Q: An arginine juts from a helix in the middle of this site, with a histidine and other arginines nearby. The target is a DNA-binding transcriptional regulator of the MerR family, from Bacillota, and the design is an 85-residue minibinder.

The target sequence is: MHDTIAQASKKTGISIHTLRYYDREGLLPFIERSANGNRLFNETDYEWITVLQCLKNTGMPLKQIRTYMDWCMQGDATLKKRLALFQAQKNVIEGQLKELENYQRIVEYKINYLKGRINGTEVKSLSRF

The starting binder is: NDGPDVYTAEDVREQLSELEEQLTEHSDSPLVKELIKRLRAAVAAVIKSGDAALIKALYLRLDSILFAVVDPPEETDAIAAKAMQ

In silico complex, binder last:
Amino acid sequence: MHDTIAQASKKTGISIHTLRYYDREGLLPFIERSANGNRLFNETDYEWITVLQCLKNTGMPLKQIRTYMDWCMQGDATLKKRLALFQAQKNVIEGQLKELENYQRIVEYKINYLKGRINGTEVKSLSRF
Amino acid sequence: NDGPDVYTAEDVREQLSELEEQLTEHSDSPLVKELIKRLRAAVAAVIKSGDAALIKALYLRLDSILFAVVDPPEETDAIAAKAMQ
Repeated sequence: MHDTIAQASKKTGISIHTLRYYDREGLLPFIERSANGNRLFNETDYEWITVLQCLKNTGMPLKQIRTYMDWCMQGDATLKKRLALFQAQKNVIEGQLKELENYQRIVEYKINYLKGRINGTEVKSLSRF
Repeated sequence: NDGPDVYTAEDVREQLSELEEQLTEHSDSPLVKELIKRLRAAVAAVIKSGDAALIKALYLRLDSILFAVVDPPEETDAIAAKAMQ
């Protein structure tokens, strides 16, 4: 089964414009074309888009994602490189999680502070921010 | 995460090709044929103008029509009639 780019856009939440951009940048190498030259999407394309979005949304530059894709196209000779890339990305994500935990603590502090001000309860901190 | 903020002649041509394919898949009415004729003329004129704002506006209009036809496709002639206005 093949989806049009409009159908793919609905399923992925990625705009048609962005999907064409990804394809032109070599980030969607499995895309097929209709008789009229329009892009067609299948399950392989969606599986790859999921990986692409994961790497992109965790901060990997598109150039590096393109390099990873090129490694995939070269087959098993690049498996160690691909493993190393994801081991590094795991460390990046772990750092992002730690940073978000710190932000969560600040937000929780401000919530408790504001609840105290609303209820007229004495608060131990006088931070205005 | 988003693609580029620039819309090109190629973007508009590809969007028109996608929309034509969708329109003709679900209808061969004279209304759809006339809409396609008008859209081809508009695209050609806007590309010739080289006006980036017109290119973006036309792209977004084509996008709107395309999504209206895709969901729901059974109302293609009605959607085409509205787009002709």

How are its mutants judged?

A: Every structure and every change in binding here is a computer prediction, with nothing measured at the bench. Each mutant is built on and compared with the working design, meaning the best one so far.

Q: What is the predicted verdict on N1L with E21D: tighter, looser or the same?

A: Tighter. At the tip of the binder's opening loop, Asn1 hydrogen-bonds to the target's Asn57, whereas Leu1 rests against the target's Lys56. In the binder's first helix, the shorter Asp21 keeps the hydrogen bond to target Asn38 and adds one to Asn36. Binder Gln15 also gains contact with target Ile16, while binder Glu10 loses its salt bridge to Arg24. Either substitution could be responsible, and both enter the working design.

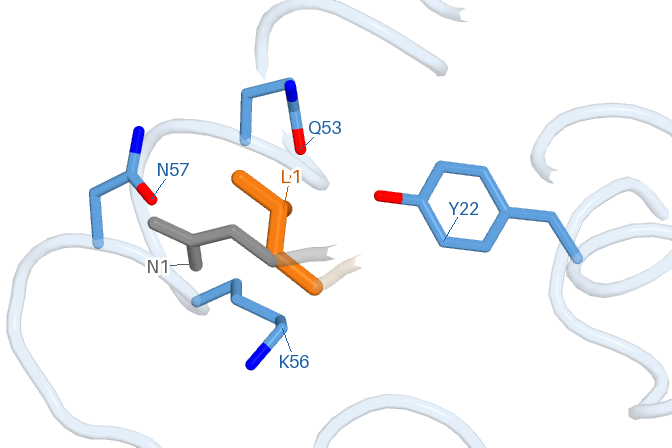
N1L beside target Tyr22, Lys56 and Asn57, with the old side chain in gray, the new one in orange and target residues in blue. Throughout, dashed lines are the polar contacts of just the one model drawn; only those that persist from model to model count as bonds in the text.

Q: Is P4Y with E18Y a predicted improvement over the working design?

A: No, it's a step backward. In the loop, Tyr4 still meets the target's Tyr21 but lacks proline's backbone hydrogen bond to His17. In the first helix, Tyr18 keeps contact with target Ile5 and Asn38, reaches Ala6 and hydrogen-bonds to Thr4. However, binder Gly3 and Ser17 lose their hydrogen bonds to target Thr18 and Asn38, so fitting the rings may cost more than it returns.

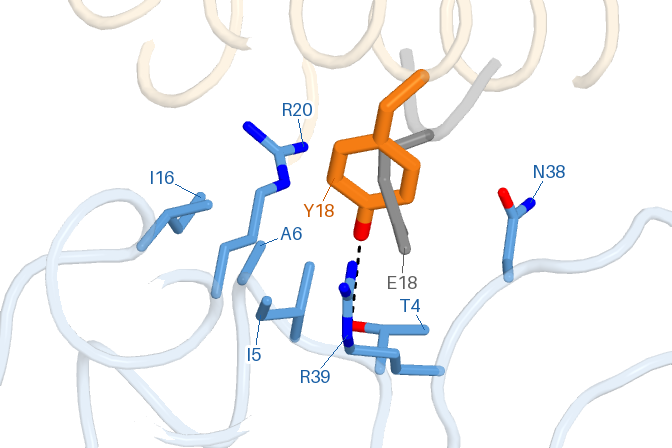
E18Y among target Thr4, Ile5, Ala6 and Asn38.

Q: Is L1V with E10W expected to bind the target any better?

A: No, far worse. Binder Leu1 lies against target Lys56 beforehand, and Glu10, in the first helix, only grazes target Arg24. The mutant cannot be placed reliably, so there are no new contacts to explain the drop.

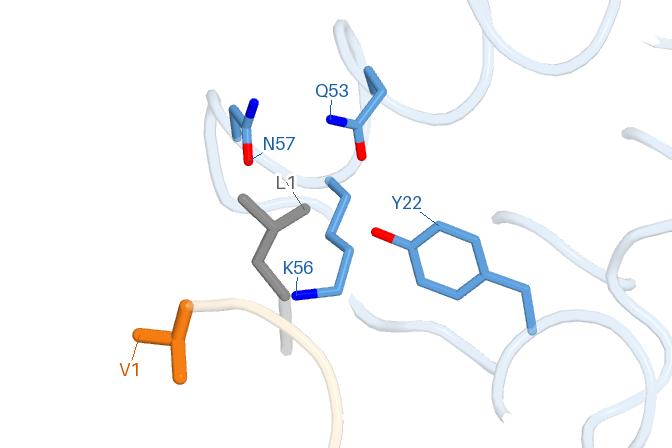
L1V near target Tyr22, Gln53, Lys56 and Asn57.

Q: Where do the predictions sort D2E with G3P: stronger binder, weaker binder or no change?

A: Stronger binder. Binder Asp2 only brushes the target, but the longer Glu2 forms a salt bridge with its Lys56. Pro3 trades glycine's backbone hydrogen bond to target Thr18 for a ring nestled against His17, Thr18 and Tyr21. Proline may also stiffen the loop, although binder Val6 loses its backbone hydrogen bond to target His17. Both substitutions are carried forward, their separate contributions unknown.

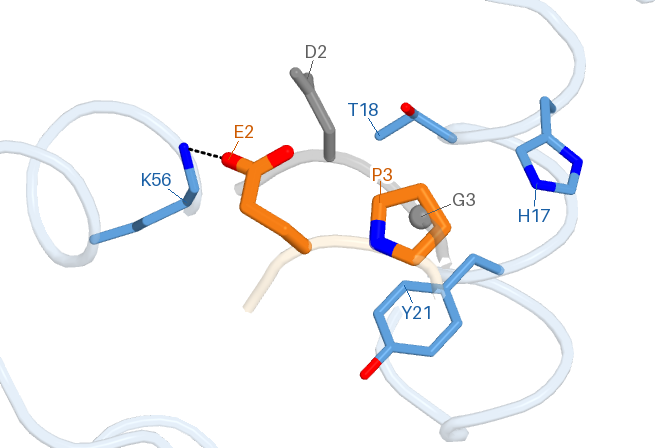
G3P and D2E with target His17, Thr18, Tyr21 and Lys56.

Q: In what direction, if any, does L1R with E18K move predicted binding?

A: Sharply downward. In the working design, Leu1 now sits among target Tyr22, Leu27, Lys56 and Leu62, and Glu18 lies against target Ile5 and Asn38. The mutant has no dependable bound arrangement. Repulsion is a plausible cause, since both substitutions add positive charge facing a site rich in arginine and lysine.

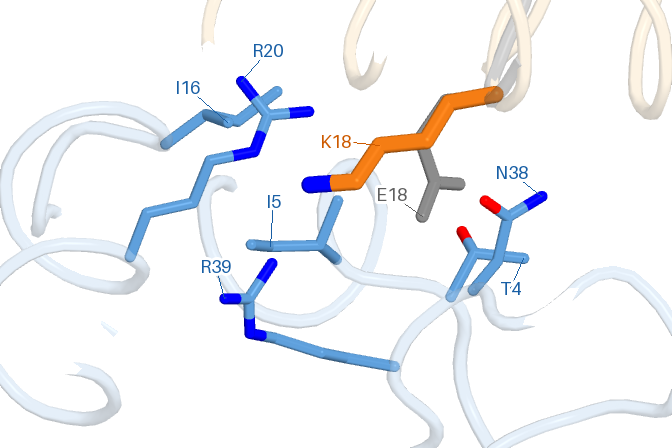
E18K, laid onto the earlier design's pose, near target Ile5, Arg20, Asn38 and Arg39.

Q: Should D11A with E18D be considered a gain-of-binding mutant?

A: No, it is predicted to lose a great deal. In the first helix, Ala11 gives up aspartate's salt bridge to target Arg24 and only skims Arg20. Asp18 keeps the contacts with target Ile5 and Asn38 and adds a salt bridge to Arg20. That apparently cannot offset the losses, which also include binder Glu2's bridge to Lys56 and binder Tyr7's contact with His17.

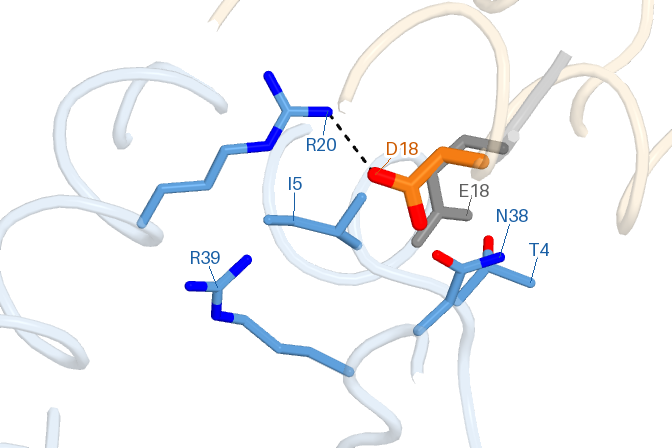
E18D beside target Ile5, Arg20 and Asn38.

Q: Is V6K with E14W modelled as tighter, looser or the same?

A: Looser. Loop position 6 hardly reaches target His17 with either side chain. Glu14, in the first helix, forms salt bridges with target Arg20, Arg24 and Arg39, whereas Trp14 simply leans on Arg20 and Gly37. A neutral ring is probably a poor replacement for a carboxylate among arginines, though the added lysine may contribute.

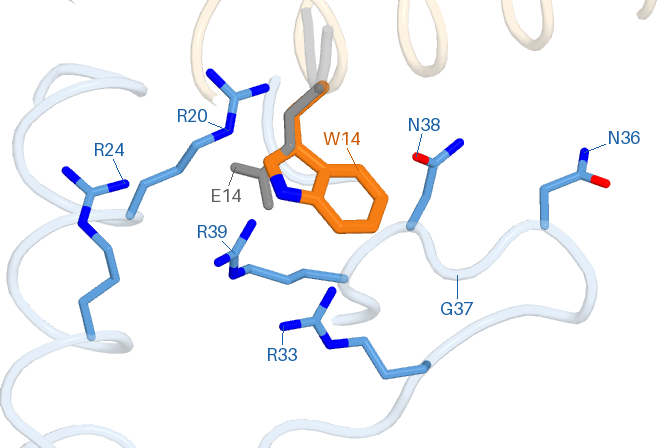
E14W among target Arg20, Arg24, Gly37 and Arg39.

Q: Does P3L with E14V improve on the working design?

A: No, it's a large predicted step backward. It removes both the proline ring lying against target His17, Thr18 and Tyr21 and the glutamate that engages the target's arginines. Either loss could matter, but the modelled complex is too uncertain to show what the replacements do.

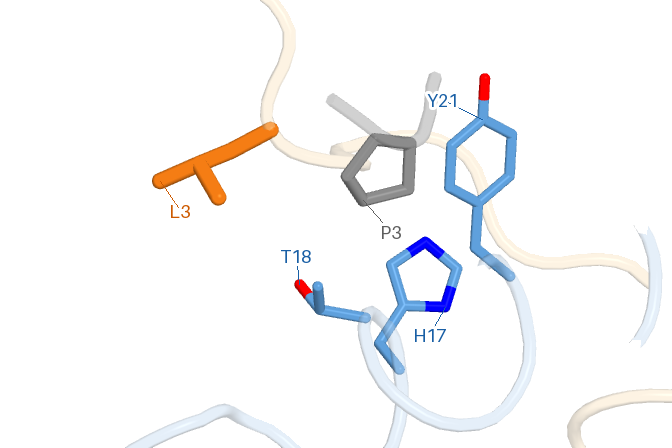
P3L, laid onto the earlier design's pose, with target His17, Thr18 and Tyr21.

Q: Is E10D with E18D predicted to be an improvement?

A: No, a step backward. Both acids become shorter. Position 10 stays at the fringe of target Arg24, and Asp18 again bridges to target Arg20. Binder Val70 gains contact with target Ala6, but binder Gln15 and Phe67 part from Ile16 and Lys10, respectively. Preserving charge seems insufficient if the surrounding fit shifts.

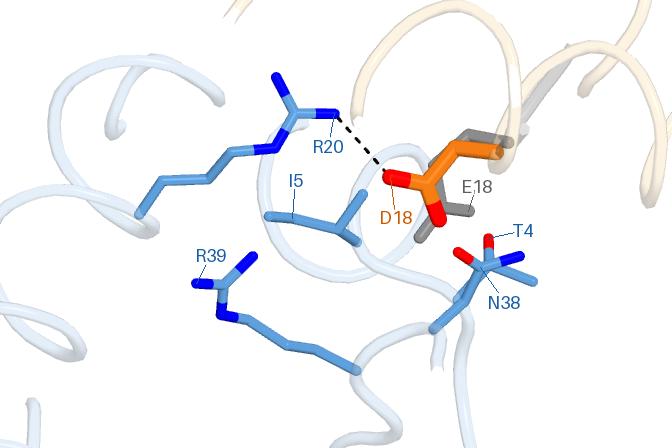
E18D with target Thr4, Ile5, Arg20 and Asn38.

Q: Which bin does L1N with Q15E fall into: stronger, weaker or no change?

A: No change is predicted, so the working design stays. Asn1 gives up leucine's nonpolar contacts and only brushes target Tyr21 and Leu62. In the first helix, Gln15 touches target Ile16 and hydrogen-bonds to Arg20, while Glu15 lies along Arg20 and forms a salt bridge with it. A loss and a gain may cancel, or both may be minor.

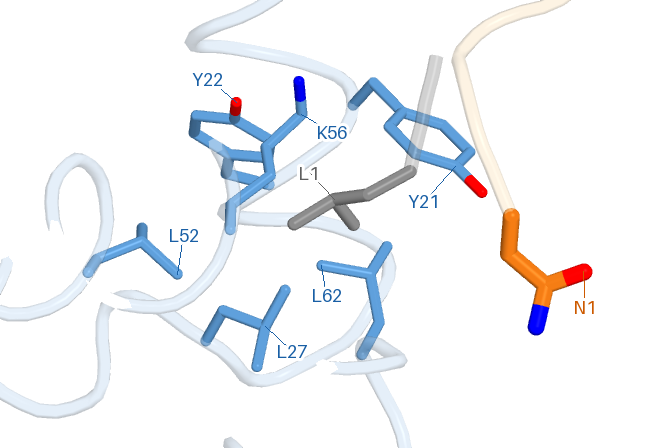
L1N near target Tyr21, Tyr22, Leu27, Lys56 and Leu62.

Q: Which way, if any, does L1I with Y59F shift computed binding?

A: Downward. Ile1, branched closer to the backbone, keeps target Tyr22, Lys56 and Leu62 but misses Leu27. In the binder's third helix, Tyr59 hydrogen-bonds to target Arg20; Phe59 has no hydroxyl and rests against His17 instead. Either small loss could explain the result.

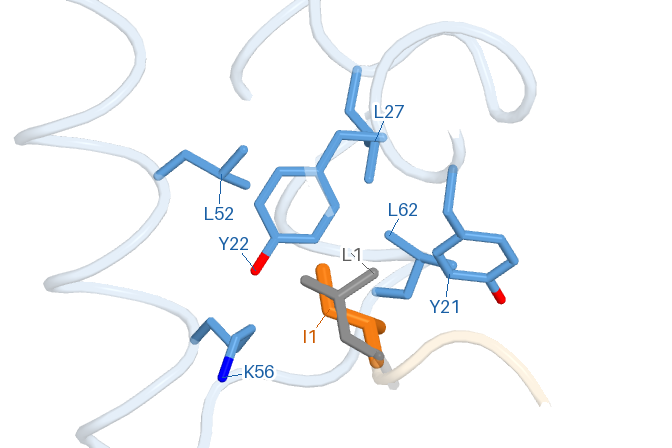
L1I among target Tyr22, Leu27, Lys56 and Leu62.

Q: Does P3E with E18D count as a gain of binding?

A: No, it is expected to lose binding. Glu3 hydrogen-bonds to target Ser15 and Thr18 but lacks proline's contact with His17 and Tyr21. Asp18 bridges to target Arg20, and binder Pro4, Val6 and Tyr59 gain contacts with target His17. Yet binder Glu2 loses Lys56 and binder Gln15 loses Ile16, suggesting that the new polar contacts do not repay those displaced.

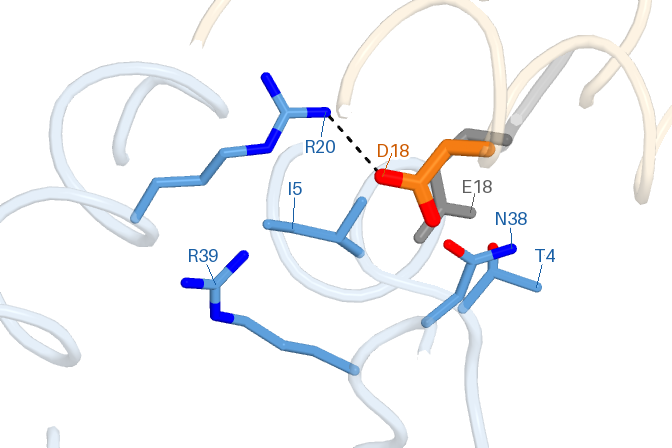
E18D near target Ile5, Arg20, Asn38 and Arg39.

Q: What is the verdict on P3L with Q15F: tighter, looser or the same?

A: Much looser, by prediction. Pro3's fit against target His17, Thr18 and Tyr21 is removed again, and a phenylalanine side chain cannot reproduce Gln15's hydrogen bond to target Arg20. No trustworthy placement emerges, so these remain possible reasons only.

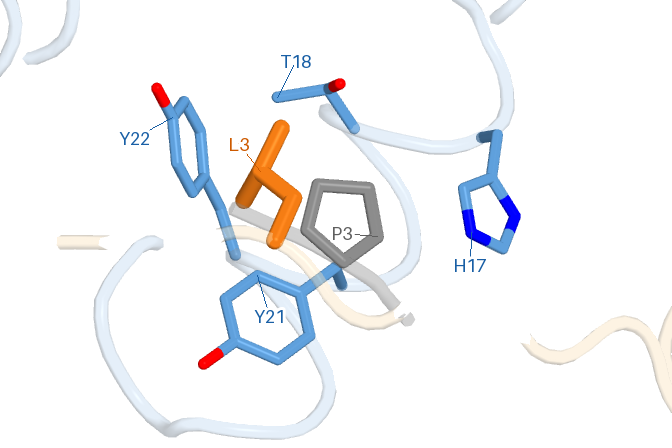
P3L beside target His17, Thr18, Tyr21 and Tyr22.

Q: Is P4D with D71L an improvement for binding the target?

A: No, it's modelled as a major setback. Asp4 retains the backbone hydrogen bond to target His17 but loses proline's contact with Tyr21. In the loop after the third helix, Leu71 touches target Lys10 without aspartate's salt bridge, and binder Phe67 loses that lysine too. A floppier opening loop and the missing charge pair may both contribute.

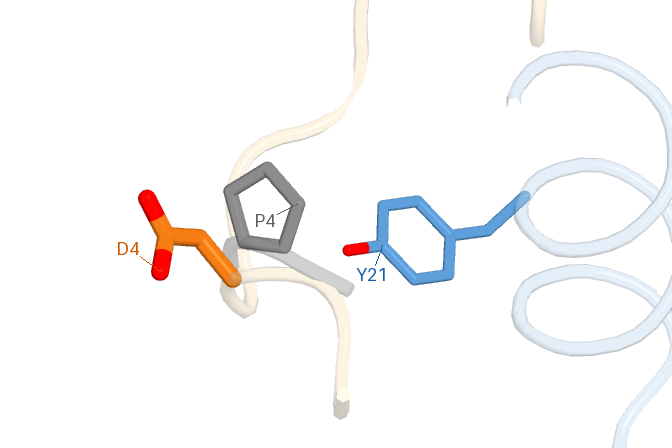
P4D next to target Tyr21.

Q: Is E2R with Y59I predicted to outdo the working design?

A: No, it falls far behind. Reversing the charge at position 2 removes the salt bridge to target Lys56, leaving Arg2 just grazing Tyr21. Ile59 loses tyrosine's hydrogen bond to target Arg20 and finds no lasting partner, and binder Gln15 slips off Ile16. Each substitution takes a partner from a basic target residue, which plausibly explains the drop.

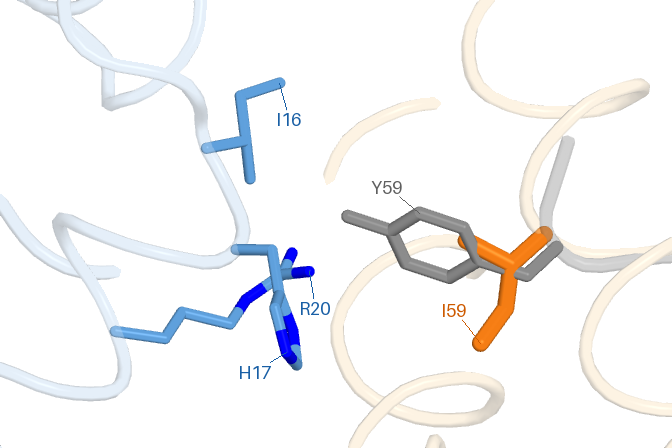
Y59I with target Ile16, His17 and Arg20.

Q: How does L1K with D71L sort: stronger, weaker or no change?

A: It is a much weaker binder in the predictions. Lys1 leaves leucine's niche and scarcely meets target Tyr21 and Leu62, perhaps repelled by Lys56. Leu71 again forfeits the salt bridge to target Lys10, while binder Phe67 loses Ser9 and Lys10. Both mutants containing D71L fare badly, which points to Asp71 without isolating it.

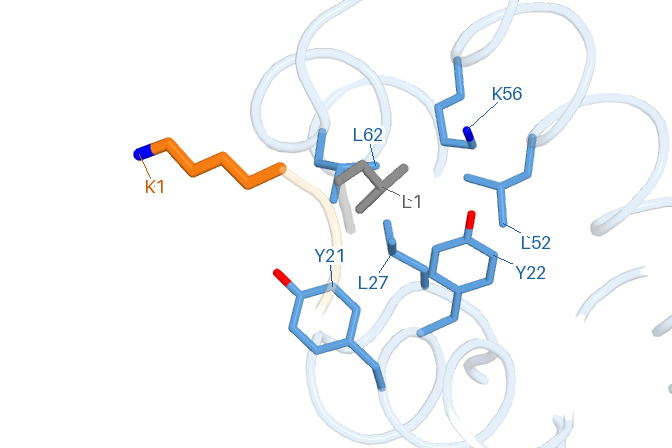
L1K near target Tyr21, Tyr22, Lys56 and Leu62.

Q: In what direction, if any, is L1I with S17E expected to move binding?

A: Steeply downward. Ile1 again misses target Leu27. In the first helix, Ser17 hydrogen-bonds to target Asn38 through both backbone and side chain, whereas Glu17 hardly engages it, and binder Glu18 loses contact with it as well. A small hydroxyl side chain may suit this close approach better than a long acid.

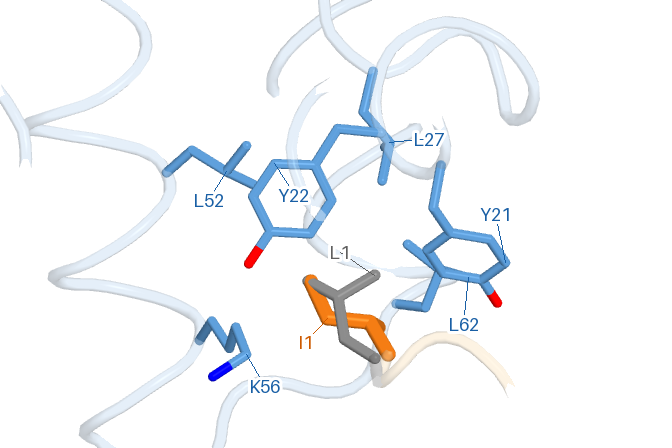
L1I beside target Tyr22, Leu27, Lys56 and Leu62.

Q: Should L1D with V6W be considered a gain-of-binding mutant?

A: Yes, it is predicted to gain binding, and both substitutions join the working design. Asp1 gives up leucine's contacts with target Tyr22, Leu27 and Lys56, but stays against Leu62 and hydrogen-bonds to its backbone. Its negative charge may also suit this basic surface. Trp6, like valine, only skims target His17, so the contacts show no role for it, though one cannot be excluded.

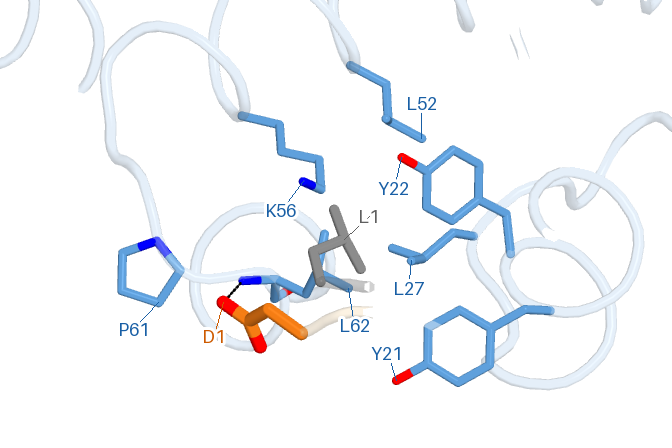
L1D among target Tyr22, Lys56, Pro61 and Leu62.

Q: Does E18N with Y59D come out tighter, looser or the same?

A: Far looser, as computed. Beforehand, binder Glu18 lies against target Ile5 and Asn38, and binder Tyr59 hydrogen-bonds to Arg20. The mutant settles into no reliable position, so the cause is unclear, although replacing a large aromatic residue with aspartate might unsettle the third helix.

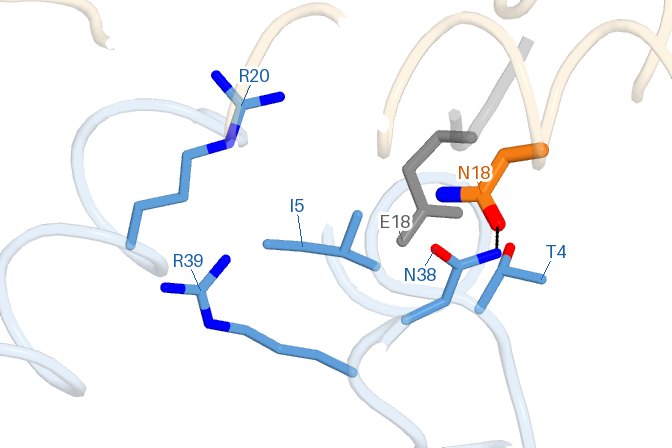
E18N near target Ile5, Arg20, Asn38 and Arg39.

Q: Which design is best overall?

A: The one carrying N1D, D2E, G3P, V6W and E21D relative to the start. It is predicted to bind far better than the starting design, and its interface is modelled with confidence.

Its sequence is: DEPPDWYTAEDVREQLSELEDQLTEHSDSPLVKELIKRLRAAVAAVIKSGDAALIKALYLRLDSILFAVVDPPEETDAIAAKAMQ

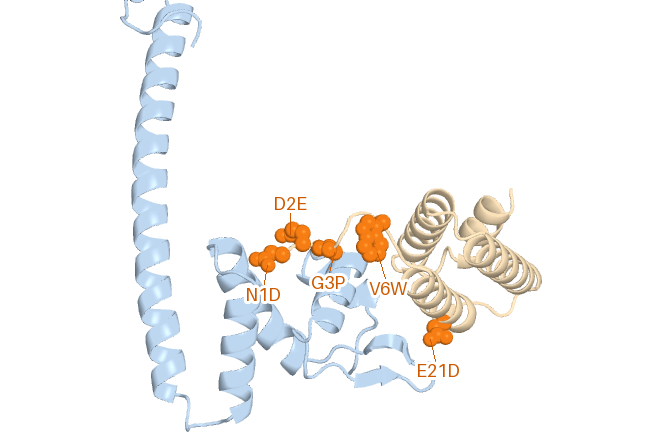
The whole final complex, with the target in pale blue, the binder in pale orange and the side chains that differ from the start as orange spheres.

Q: What does this target want from a binder?

A: The predictions favor well-placed acids facing its basic residues: binder Glu2 at target Lys56, Asp11 at Arg24, Glu14 among Arg20, Arg24 and Arg39, and Asp71 at Lys10. Around these they favor hydrogen-bonding side chains, with binder Gln15 and Tyr59 meeting target Arg20, and the short Ser17 and Asp21 meeting target Asn38. Glutamate also appears tolerable at position 15.

In the binder's opening loop, they favor prolines at positions 3 and 4, beside target His17, and aspartate at position 1, against the backbone of target Leu62. Binder Tyr7, Leu66 and Phe67 supply nonpolar contact, but their importance is untested.

Because substitutions come in pairs, each single-position preference is an inference. With that caution, the predictions argue against adding lysine or arginine, replacing salt-bridging acids with nonpolar residues, or disturbing the loop prolines, Glu18 or Tyr59. Extra negative charge alone is not enough: an acid seems to help where it reaches a partner without displacing the contacts around it.